# Substitutions in a minibinder against PhoB

The target was the phosphate regulon transcriptional regulatory protein PhoB from Bacteroidota.

Target sequence: MYEILLVEDDPSIANLLNLHLRAPDFRVTVCEEAAKAPERLRSMVFDLIILDILLPDGNGIEICRRIRAEKNWTPVLMLSALSDESDKVLALEIGADDYLTKPFGVGELMARVRALLRRRPVVEGQGQGLGEGGAMGVQAGTEGGSASGPATEAGQGPGIIEYRDLMIDRPKRKVTMRGQRLELTPKEFDLLCLLAEHPGKTFSRHELLEIIWGFAFQEYEHTVTSHINRLRIKIEPNLNKPEYILTTWGAGYRFAE

Starting binder, 63 residues: NSEEERLILMIAFFIVRRFVKKGKSLEKIEKRVKRFLKSEGLEKDIYDELLELAMDYAKEKMQ

Folding the sequences together gives this model.
């Protein structure tokens, strides 16, 4: 008898799962509210957790993140109406073991459920789950190192970059314009440093997203544009005629040479 | 750690996409994102940056 927790507010989904995941092989406990899922997980031991990503009072992504933060390695199958690849990758990166896109067939549901239950070792207690090789998750990607490289060829000394009225002290994380200190967010500072360390080099939005934010999903590339605009507001004398951070139309951004 | 901050940002973007698709106002989106970010126990500078990024994303998606 496998104990299955289903976190799903749609009664038609719950009824479908109860019809196919039934005695004598399965028992499904339905939790209609995201807020109550933590209590159910503390009060019972489950062999599989099925989470709807989209819940009225929360989301399954946050629930899964909390489960894994508490070192609960019970297999997690995410249910998603979303076909966006970034949402699927996010679910796996936060510690889900598999996903199933709505609408789904019973055969696909049962195959994924049985596969997840088959790979679970028979071990009582938390923290003794599948071990290092059993959980699906996004392994560490490319280390997006901060742009902590040596001083640039145009630089004054190690860690100091000067261009016109702009001064960047990388070790102190200090930026001044005409001798006045500018307040930059950590990402604005890192973005400015990366560009200024490579005068004249065009970085695509994709490259900047990956280097500075550590991920390269196309739907997030606007983040780069927003940061460039905010950075320009802080450092450019005239926003209509940038002198420091230049656009290479169709390709990305560069620091002036 | 920058890997953890990246993951938190991706979750914030997911929340934004969800609320934009449901036609929620920018004010409701901001409230929901703030609730999530506060639950993560972030340093103030990091909290402010991730909130700003999420709200910029929301404004773009609503246009």
């Amino acid at each position: 008898m496998y104990e299955i927790l289903l976190v799903e507010d749609d009664p038609s989904i719950a009824n479908l799962l109860n019809l196919h995941l039934r005695a004598p092989d399965f028992r499904v406990t339905v939790c209609e509210e995201a807020a109550k899922a933590p209590e159910r997980l503390r009060s019972m031991v489950f062999d599989l957790i099925i989470l709807d990503i989209l819940l009225p009072d929360g989301n399954g992504i946050e629930i899964c993140r909390r489960i894994r933060a508490e070192k609960n390695w019970t297999p997690v199958l995410m249910l998603s109406a979303l076909s966006d690849e970034s949402d699927k990758v996010l679910a796996l990166e936060i510690g889900a073991d598999d996903y199933l896109t709505k609408p789904f067939g019973v055969g696909e549901l049962m195959a994924r459920v049985r596969a997840l239950l088959r790979r679970r070792p028979v071990v009582e207690g938390q923290g003794q789950g599948l071990g290092e090789g059993g959980a699906m998750g996004v392994q560490a990607g490319t280390e997006g190192g901060s742009a902590s490289g040596p001083a640039t060829e145009a630089g004054q000394g190690p860690g100091i970059i000067e261009y016109r009225d702009l001064m960047i002290d990388r070790p102190k994380r200090k930026v001044t314009m005409r001798g006045q200190r500018l307040e930059l967010t950590p990402k604005e500072f890192d973005l400015l440093c990366l560009l200024a360390e490579h005068p004249g080099k065009t970085f695509s939005r994709h490259e900047l997203l990956e280097i500075i934010w550590g991920f390269a999903f196309q739907e997030y590339e606007h983040t780069v544009t927003s940061h460039i605009n905010r950075l320009r507001i802080k450092i450019e004398p005239n926003l209509n005629k940038p002198e420091y951070i230049l656009t290479t139309w169709g390709a990305g951004y560069r620091f002036a040479e | 750690n920058s890997e953890e901050e990246r993951l938190i940002l991706m979750i914030a973007f997911f929340i934004v996409r969800r609320f934009v698709k449901k036609g929620k106002s920018l004010e409701k989106i901001e409230k929901r994102v703030k609730r999530f970010l506060k639950s993560e126990g972030l340093e103030k500078d990091i909290y402010d940056e991730l909130l700003e990024l999420a709200m910029d994303y929301a404004k773009e998606k609503m246009q």

All structures and binding outcomes described here were predicted computationally, not measured.

## Round 1: Leu53→Ile

Leu53→Ile against the starting design, the first parent, was a predicted tie. On the binder's third helix, both side chains rested against the target's Thr223 and His227. Rearranging the branch of a similarly sized hydrocarbon apparently mattered little, and the parent stayed.

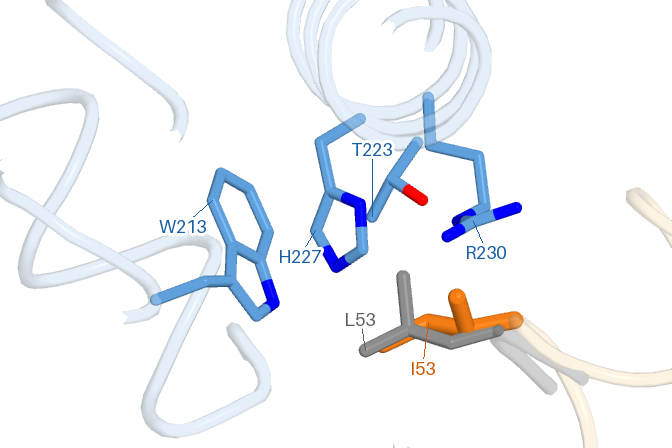
Leu53→Ile near the target's Thr223 and His227, with the old side chain gray, the new one orange and target residues blue. Here and below, any dashes link polar atoms that lie close in one sampled model; only those that persist from model to model count as bonds in the text.

## Round 2: Arg6→Glu

The model suggested that Arg6→Glu greatly loosened binding. Arg6, on the binder's first helix, had formed a salt bridge with the target's Glu93, hydrogen-bonded to the Gly214 backbone and lain against Phe215. The variant could not be placed reliably, plausibly because glutamate set one negative charge against another. Arginine was kept.

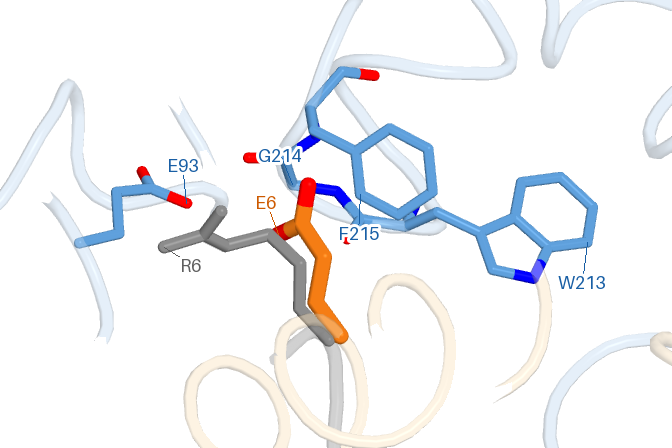
Arg6→Glu, overlaid on the parent's pose, with the target's Glu93, Gly214 and Phe215.

## Round 3: Asp56→Tyr

Asp56→Tyr gave a binder predicted to hold less tightly than the parent. The third-helix aspartate had paired with the target's Arg230, whereas the variant's position on the target was uncertain. A bulky, neutral ring cannot supply that salt bridge, which may explain the setback. Asp56 stayed.

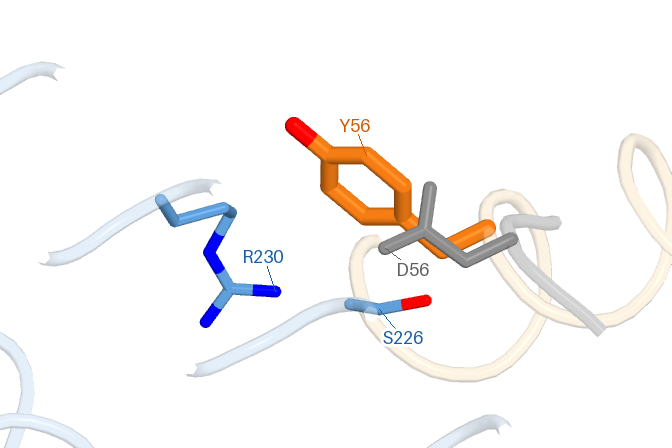
Asp56→Tyr beside the target's Ser226 and Arg230.

## Round 4: Glu40→Arg

Glu40→Arg came out much weaker than the parent in the prediction. From the binder's second helix, Glu40 had leaned against the target's Arg65 and formed a salt bridge with it. Reversing the charge presumably turned attraction into repulsion, and no dependable binding arrangement emerged. The substitution was dropped.

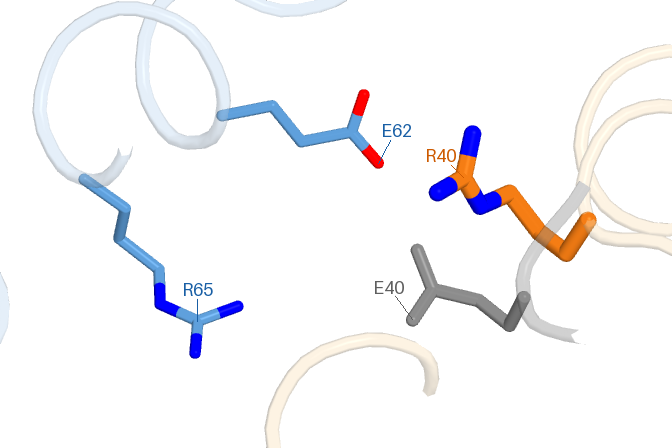
Glu40→Arg with the target's Glu62 and Arg65.

## Round 5: Arg17→Lys

For Arg17→Lys, expected binding was stronger than the parent's. On the first helix, arginine had made a salt bridge to the target's Asp87 and a hydrogen bond to Tyr220. Lysine gave up the hydrogen bond but paired with Asp84 and Glu219 as well as Asp87. Its compact charged tip seemed to fit this acidic cluster better, and the variant became the parent.

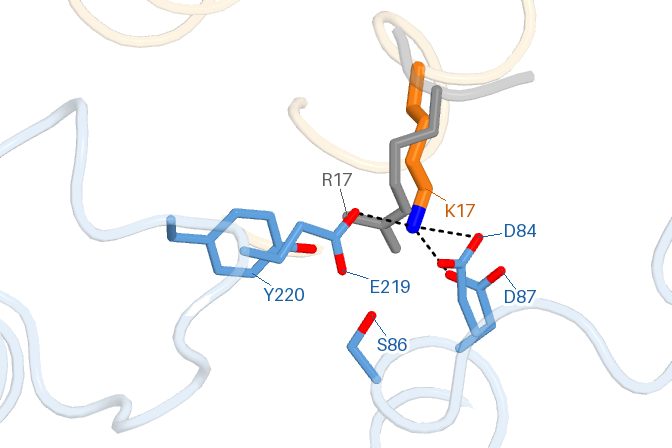
Arg17→Lys among the target's Asp84, Asp87, Glu219 and Tyr220.

## Round 6: Leu53→Asp

Predicted affinity after Leu53→Asp stood about level with the parent's. Where leucine had simply touched the target's His227, aspartate hydrogen-bonded to it and formed a salt bridge with Arg230. The cost of pulling a charge away from water may have offset those gains. Leucine remained, though the position evidently tolerated polar chemistry.

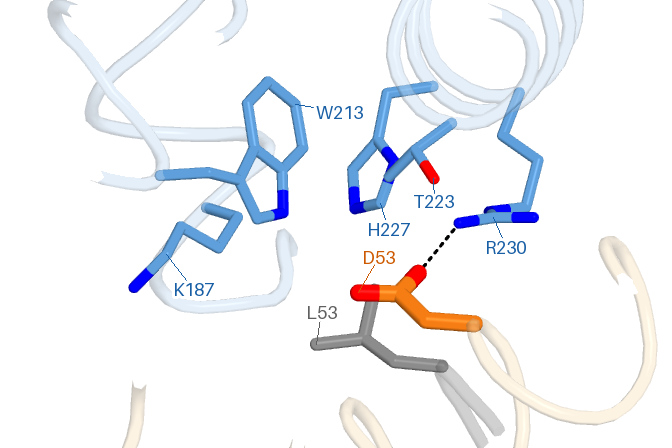
Leu53→Asp near the target's His227 and Arg230.

## Round 7: Met10→Tyr, Ile11→Asp and Phe14→Met

With Met10→Tyr, Ile11→Asp and Phe14→Met together, the predicted advantage went heavily to the parent. These first-helix residues had covered a largely hydrophobic surface of the target: Met10 met Leu90 and Phe215, Ile11 met Ile61, Arg65 and Leu90, and Phe14 met Ile53, Asn59, Ile61 and Asp87.

The variant had no trustworthy placement and was discarded. Burying a charge at position 11, crowding position 10 or losing the ring at 14 could each have hurt, but their effects could not be separated.

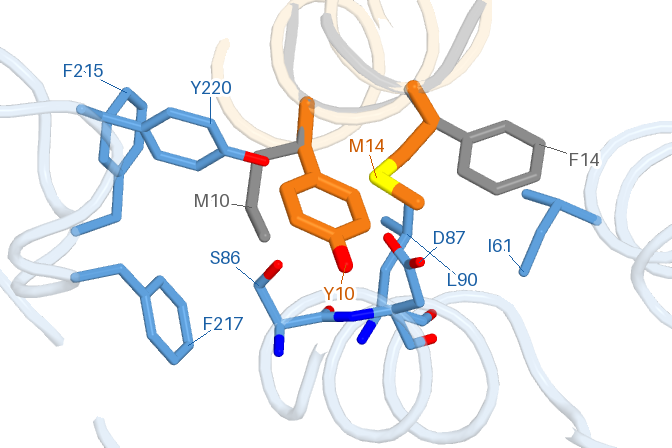
Met10→Tyr and Phe14→Met, overlaid on the parent's pose, with the target's Ile61, Asp87, Leu90 and Phe215.

## Round 8: Leu9→Arg

The modeling indicated that Leu9→Arg sharply weakened binding. The binder's Leu9, also on the first helix, had sat against the target's Phe215. A long, charged side chain was probably a poor replacement at this nonpolar contact, and the model found no convincing way to seat the variant. Leucine was retained.

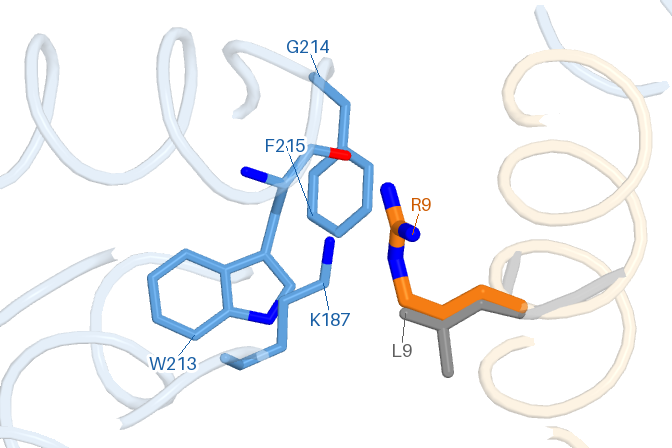
Leu9→Arg, overlaid on the parent's pose, near the target's Lys187, Trp213 and Phe215.

## Round 9: Arg18→Gln

Arg18→Gln produced a tighter predicted binder than the parent. The first-helix arginine had touched the target's Leu54 and hydrogen-bonded to the backbone of Leu55 and Gly58. Glutamine kept only the Leu54 contact, so the contacts did not explain the improvement. The variant became the new parent.

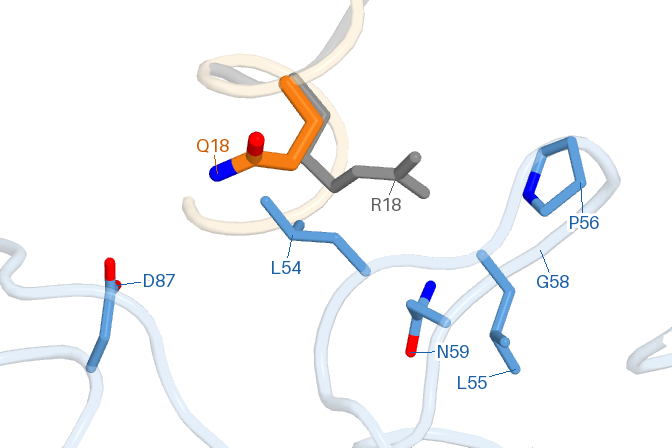
Arg18→Gln beside the target's Leu54, Leu55 and Gly58.

## Round 10: Arg32→Phe

Set against the parent, Arg32→Phe was computed to be far weaker. Arg32, on the second helix, had formed a salt bridge with the target's Glu62; phenylalanine only grazed Asp57 and Gly58. The binder's Glu40 also stopped resting against the target's Arg65, suggesting that the charge pair had helped hold this helix in place. Arginine stayed.

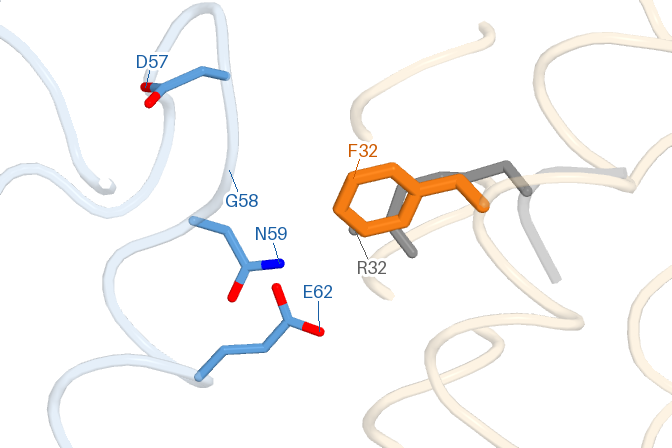
Arg32→Phe with the target's Asp57, Gly58 and Glu62.

## Round 11: Glu60→Phe

With Glu60→Phe, expected binding was on par with the parent's. Near the end of the third helix, glutamate had both touched and hydrogen-bonded to the target's His222, and phenylalanine kept only the touch. New contacts may have compensated: the binder's Met10 reached the target's Tyr220, and its Tyr57 hydrogen-bonded to the target's Glu219. The parent was unchanged.

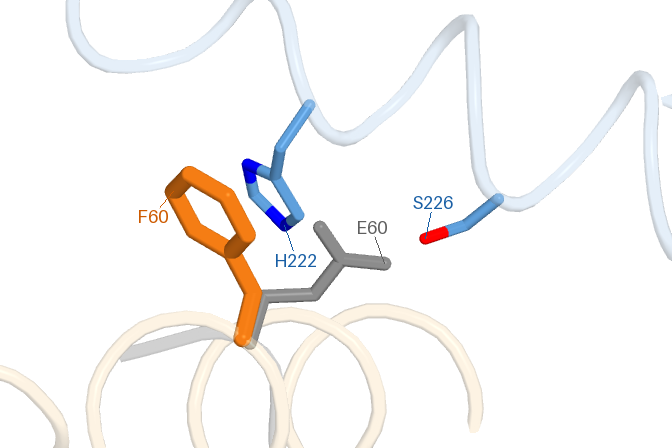
Glu60→Phe near the target's His222 and Ser226.

## Round 12: Ser2→Asp

Modeled affinity after Ser2→Asp remained about the same as the parent's. At the start of the first helix, serine had no consistent target contact, and aspartate merely brushed the target's Lys187. The opposite charges probably met too fleetingly to help, and serine was kept.

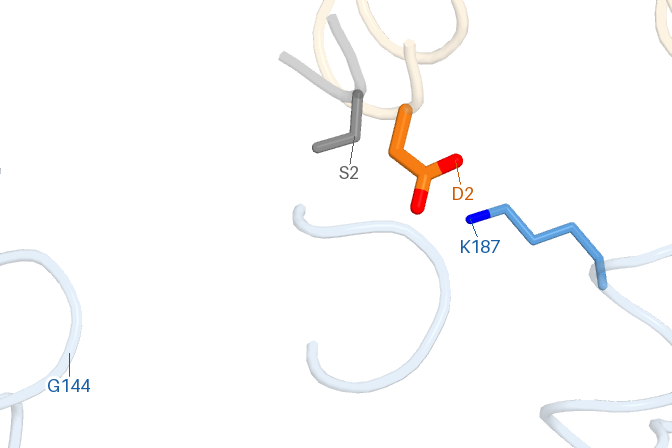
Ser2→Asp with the target's Gly144 and Lys187.

## Round 13: Ile15→Val, Glu40→Leu and Tyr57→Phe

Ile15→Val, Glu40→Leu and Tyr57→Phe together left the parent with a large predicted advantage. Binder position 15 was marginal with either side chain, and both rings at 57 lay against the target's Tyr220. Leu40, however, lost the salt bridge to the target's Arg65, while the binder's Ile11 and Phe36 lost contact with Arg65 and Glu62, respectively.

New hydrogen bonds from the binder's Glu49 to the target's Thr185 and His227 did not rescue the set, which was dropped. Losing Glu40 was a plausible cause given round 4, though this round did not isolate it.

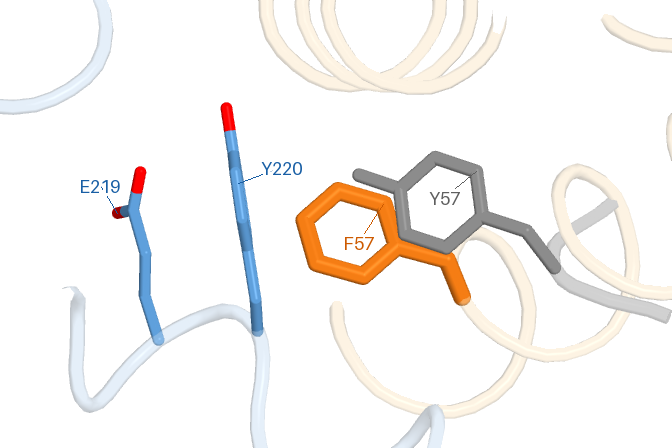
Tyr57→Phe beside the target's Glu219 and Tyr220.

## Round 14: Arg32→His

The modeled complex suggested that Arg32→His loosened binding considerably. Histidine made no lasting target contact in place of the salt bridge to the target's Glu62, and the binder's Glu40 again stopped resting against the target's Arg65. Shorter and mostly uncharged, histidine seemed to lack the same reach and charge as phenylalanine had. Arg32 stayed.

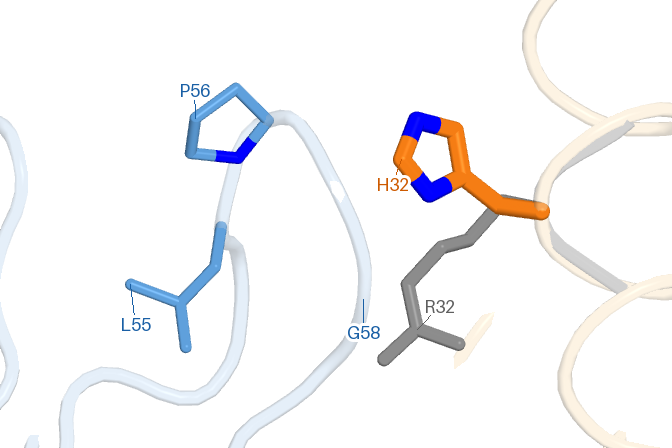
Arg32→His, with the parent overlaid on the variant's pose, near the target's Leu55, Pro56 and Gly58.

## Round 15: Met10→Leu, Glu49→Asp and Leu53→Gln

Met10→Leu, Glu49→Asp and Leu53→Gln yielded a binder predicted to be tighter than the parent. Leu10 kept methionine's contacts with the target's Leu90 and Phe215 and traded Phe217 for Tyr220. On the third helix, Glu49 had rested against the target's Lys187, which the shorter Asp49 only skimmed. Gln53 stayed against the target's His227 and added a hydrogen bond to Trp213.

A better hydrophobic fit or the new hydrogen bond could have helped, but no substitution could be credited alone. All three were carried forward.

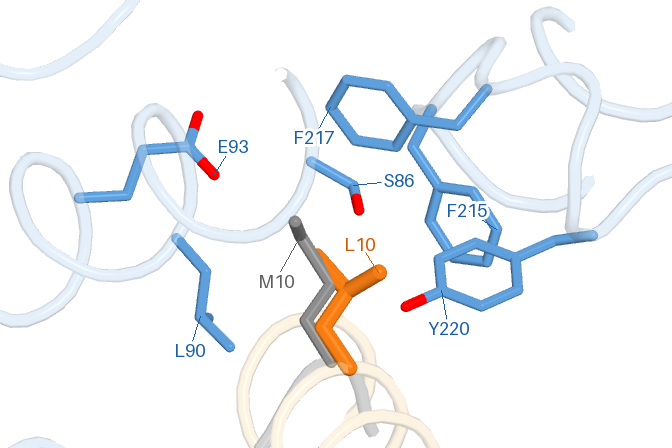
Met10→Leu among the target's Leu90, Phe215, Phe217 and Tyr220.

## Round 16: Leu10→Phe

Leu10→Phe was predicted to be much weaker than the parent. Phenylalanine retained the contacts with the target's Leu90, Phe215 and Tyr220 and added Phe217, but the binder's neighboring Phe13 lost touch with Phe215. The rigid ring may have crowded the site, which would also fit the tyrosine-containing variant of round 7. Leucine was kept.

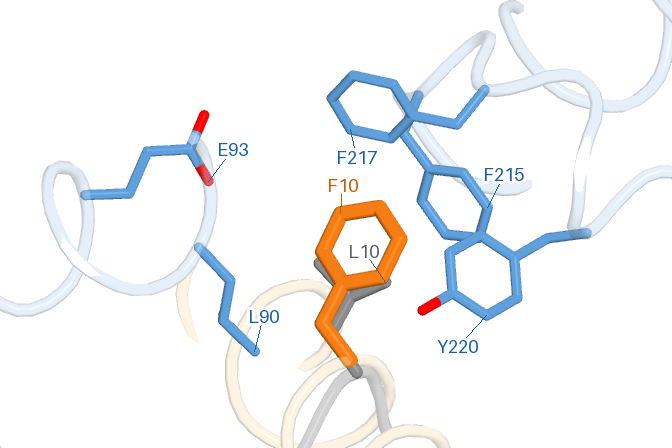
Leu10→Phe among the target's Leu90, Phe215, Phe217 and Tyr220.

## What the predictions favor against PhoB

The best design came from round 15 and carried Met10→Leu, Arg17→Lys, Arg18→Gln, Glu49→Asp and Leu53→Gln. Its interface was modeled with confidence, and its predicted binding was far better than the starting design's.

Final binder: NSEEERLILLIAFFIVKQFVKKGKSLEKIEKRVKRFLKSEGLEKDIYDDLLEQAMDYAKEKMQ

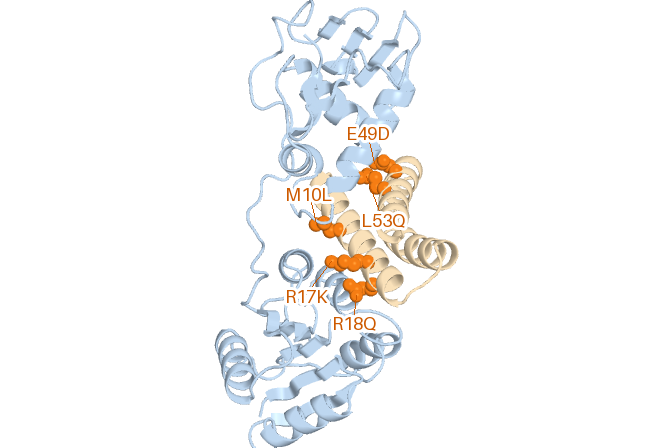
The final complex, with the target pale blue, the binder pale orange and side chains that differ from the start shown as orange spheres.

The predictions favored a nonpolar face on the first helix, with the binder's Leu9, Leu10, Ile11, Phe13 and Phe14 covering the target's Ile61, Leu90, Ile94, Phe215 and Tyr220. Position 10 did best with an aliphatic side chain, and glutamine was preferred to arginine at nearby position 18.

Around that face, they favored matched charges: the binder's Arg6 with the target's Glu93, Lys17 with Asp84, Asp87 and Glu219, Arg32 with Glu62, Glu40 with Arg65, and Asp56 with Arg230. Binder positions 2, 53 and 60 tolerated the alternatives tried, with glutamine at 53 offering a hydrogen bond to the target's Trp213.

The changes to avoid, on these predictions, were reversing or removing those paired charges, putting a charge into the nonpolar face, and placing an aromatic ring at position 10.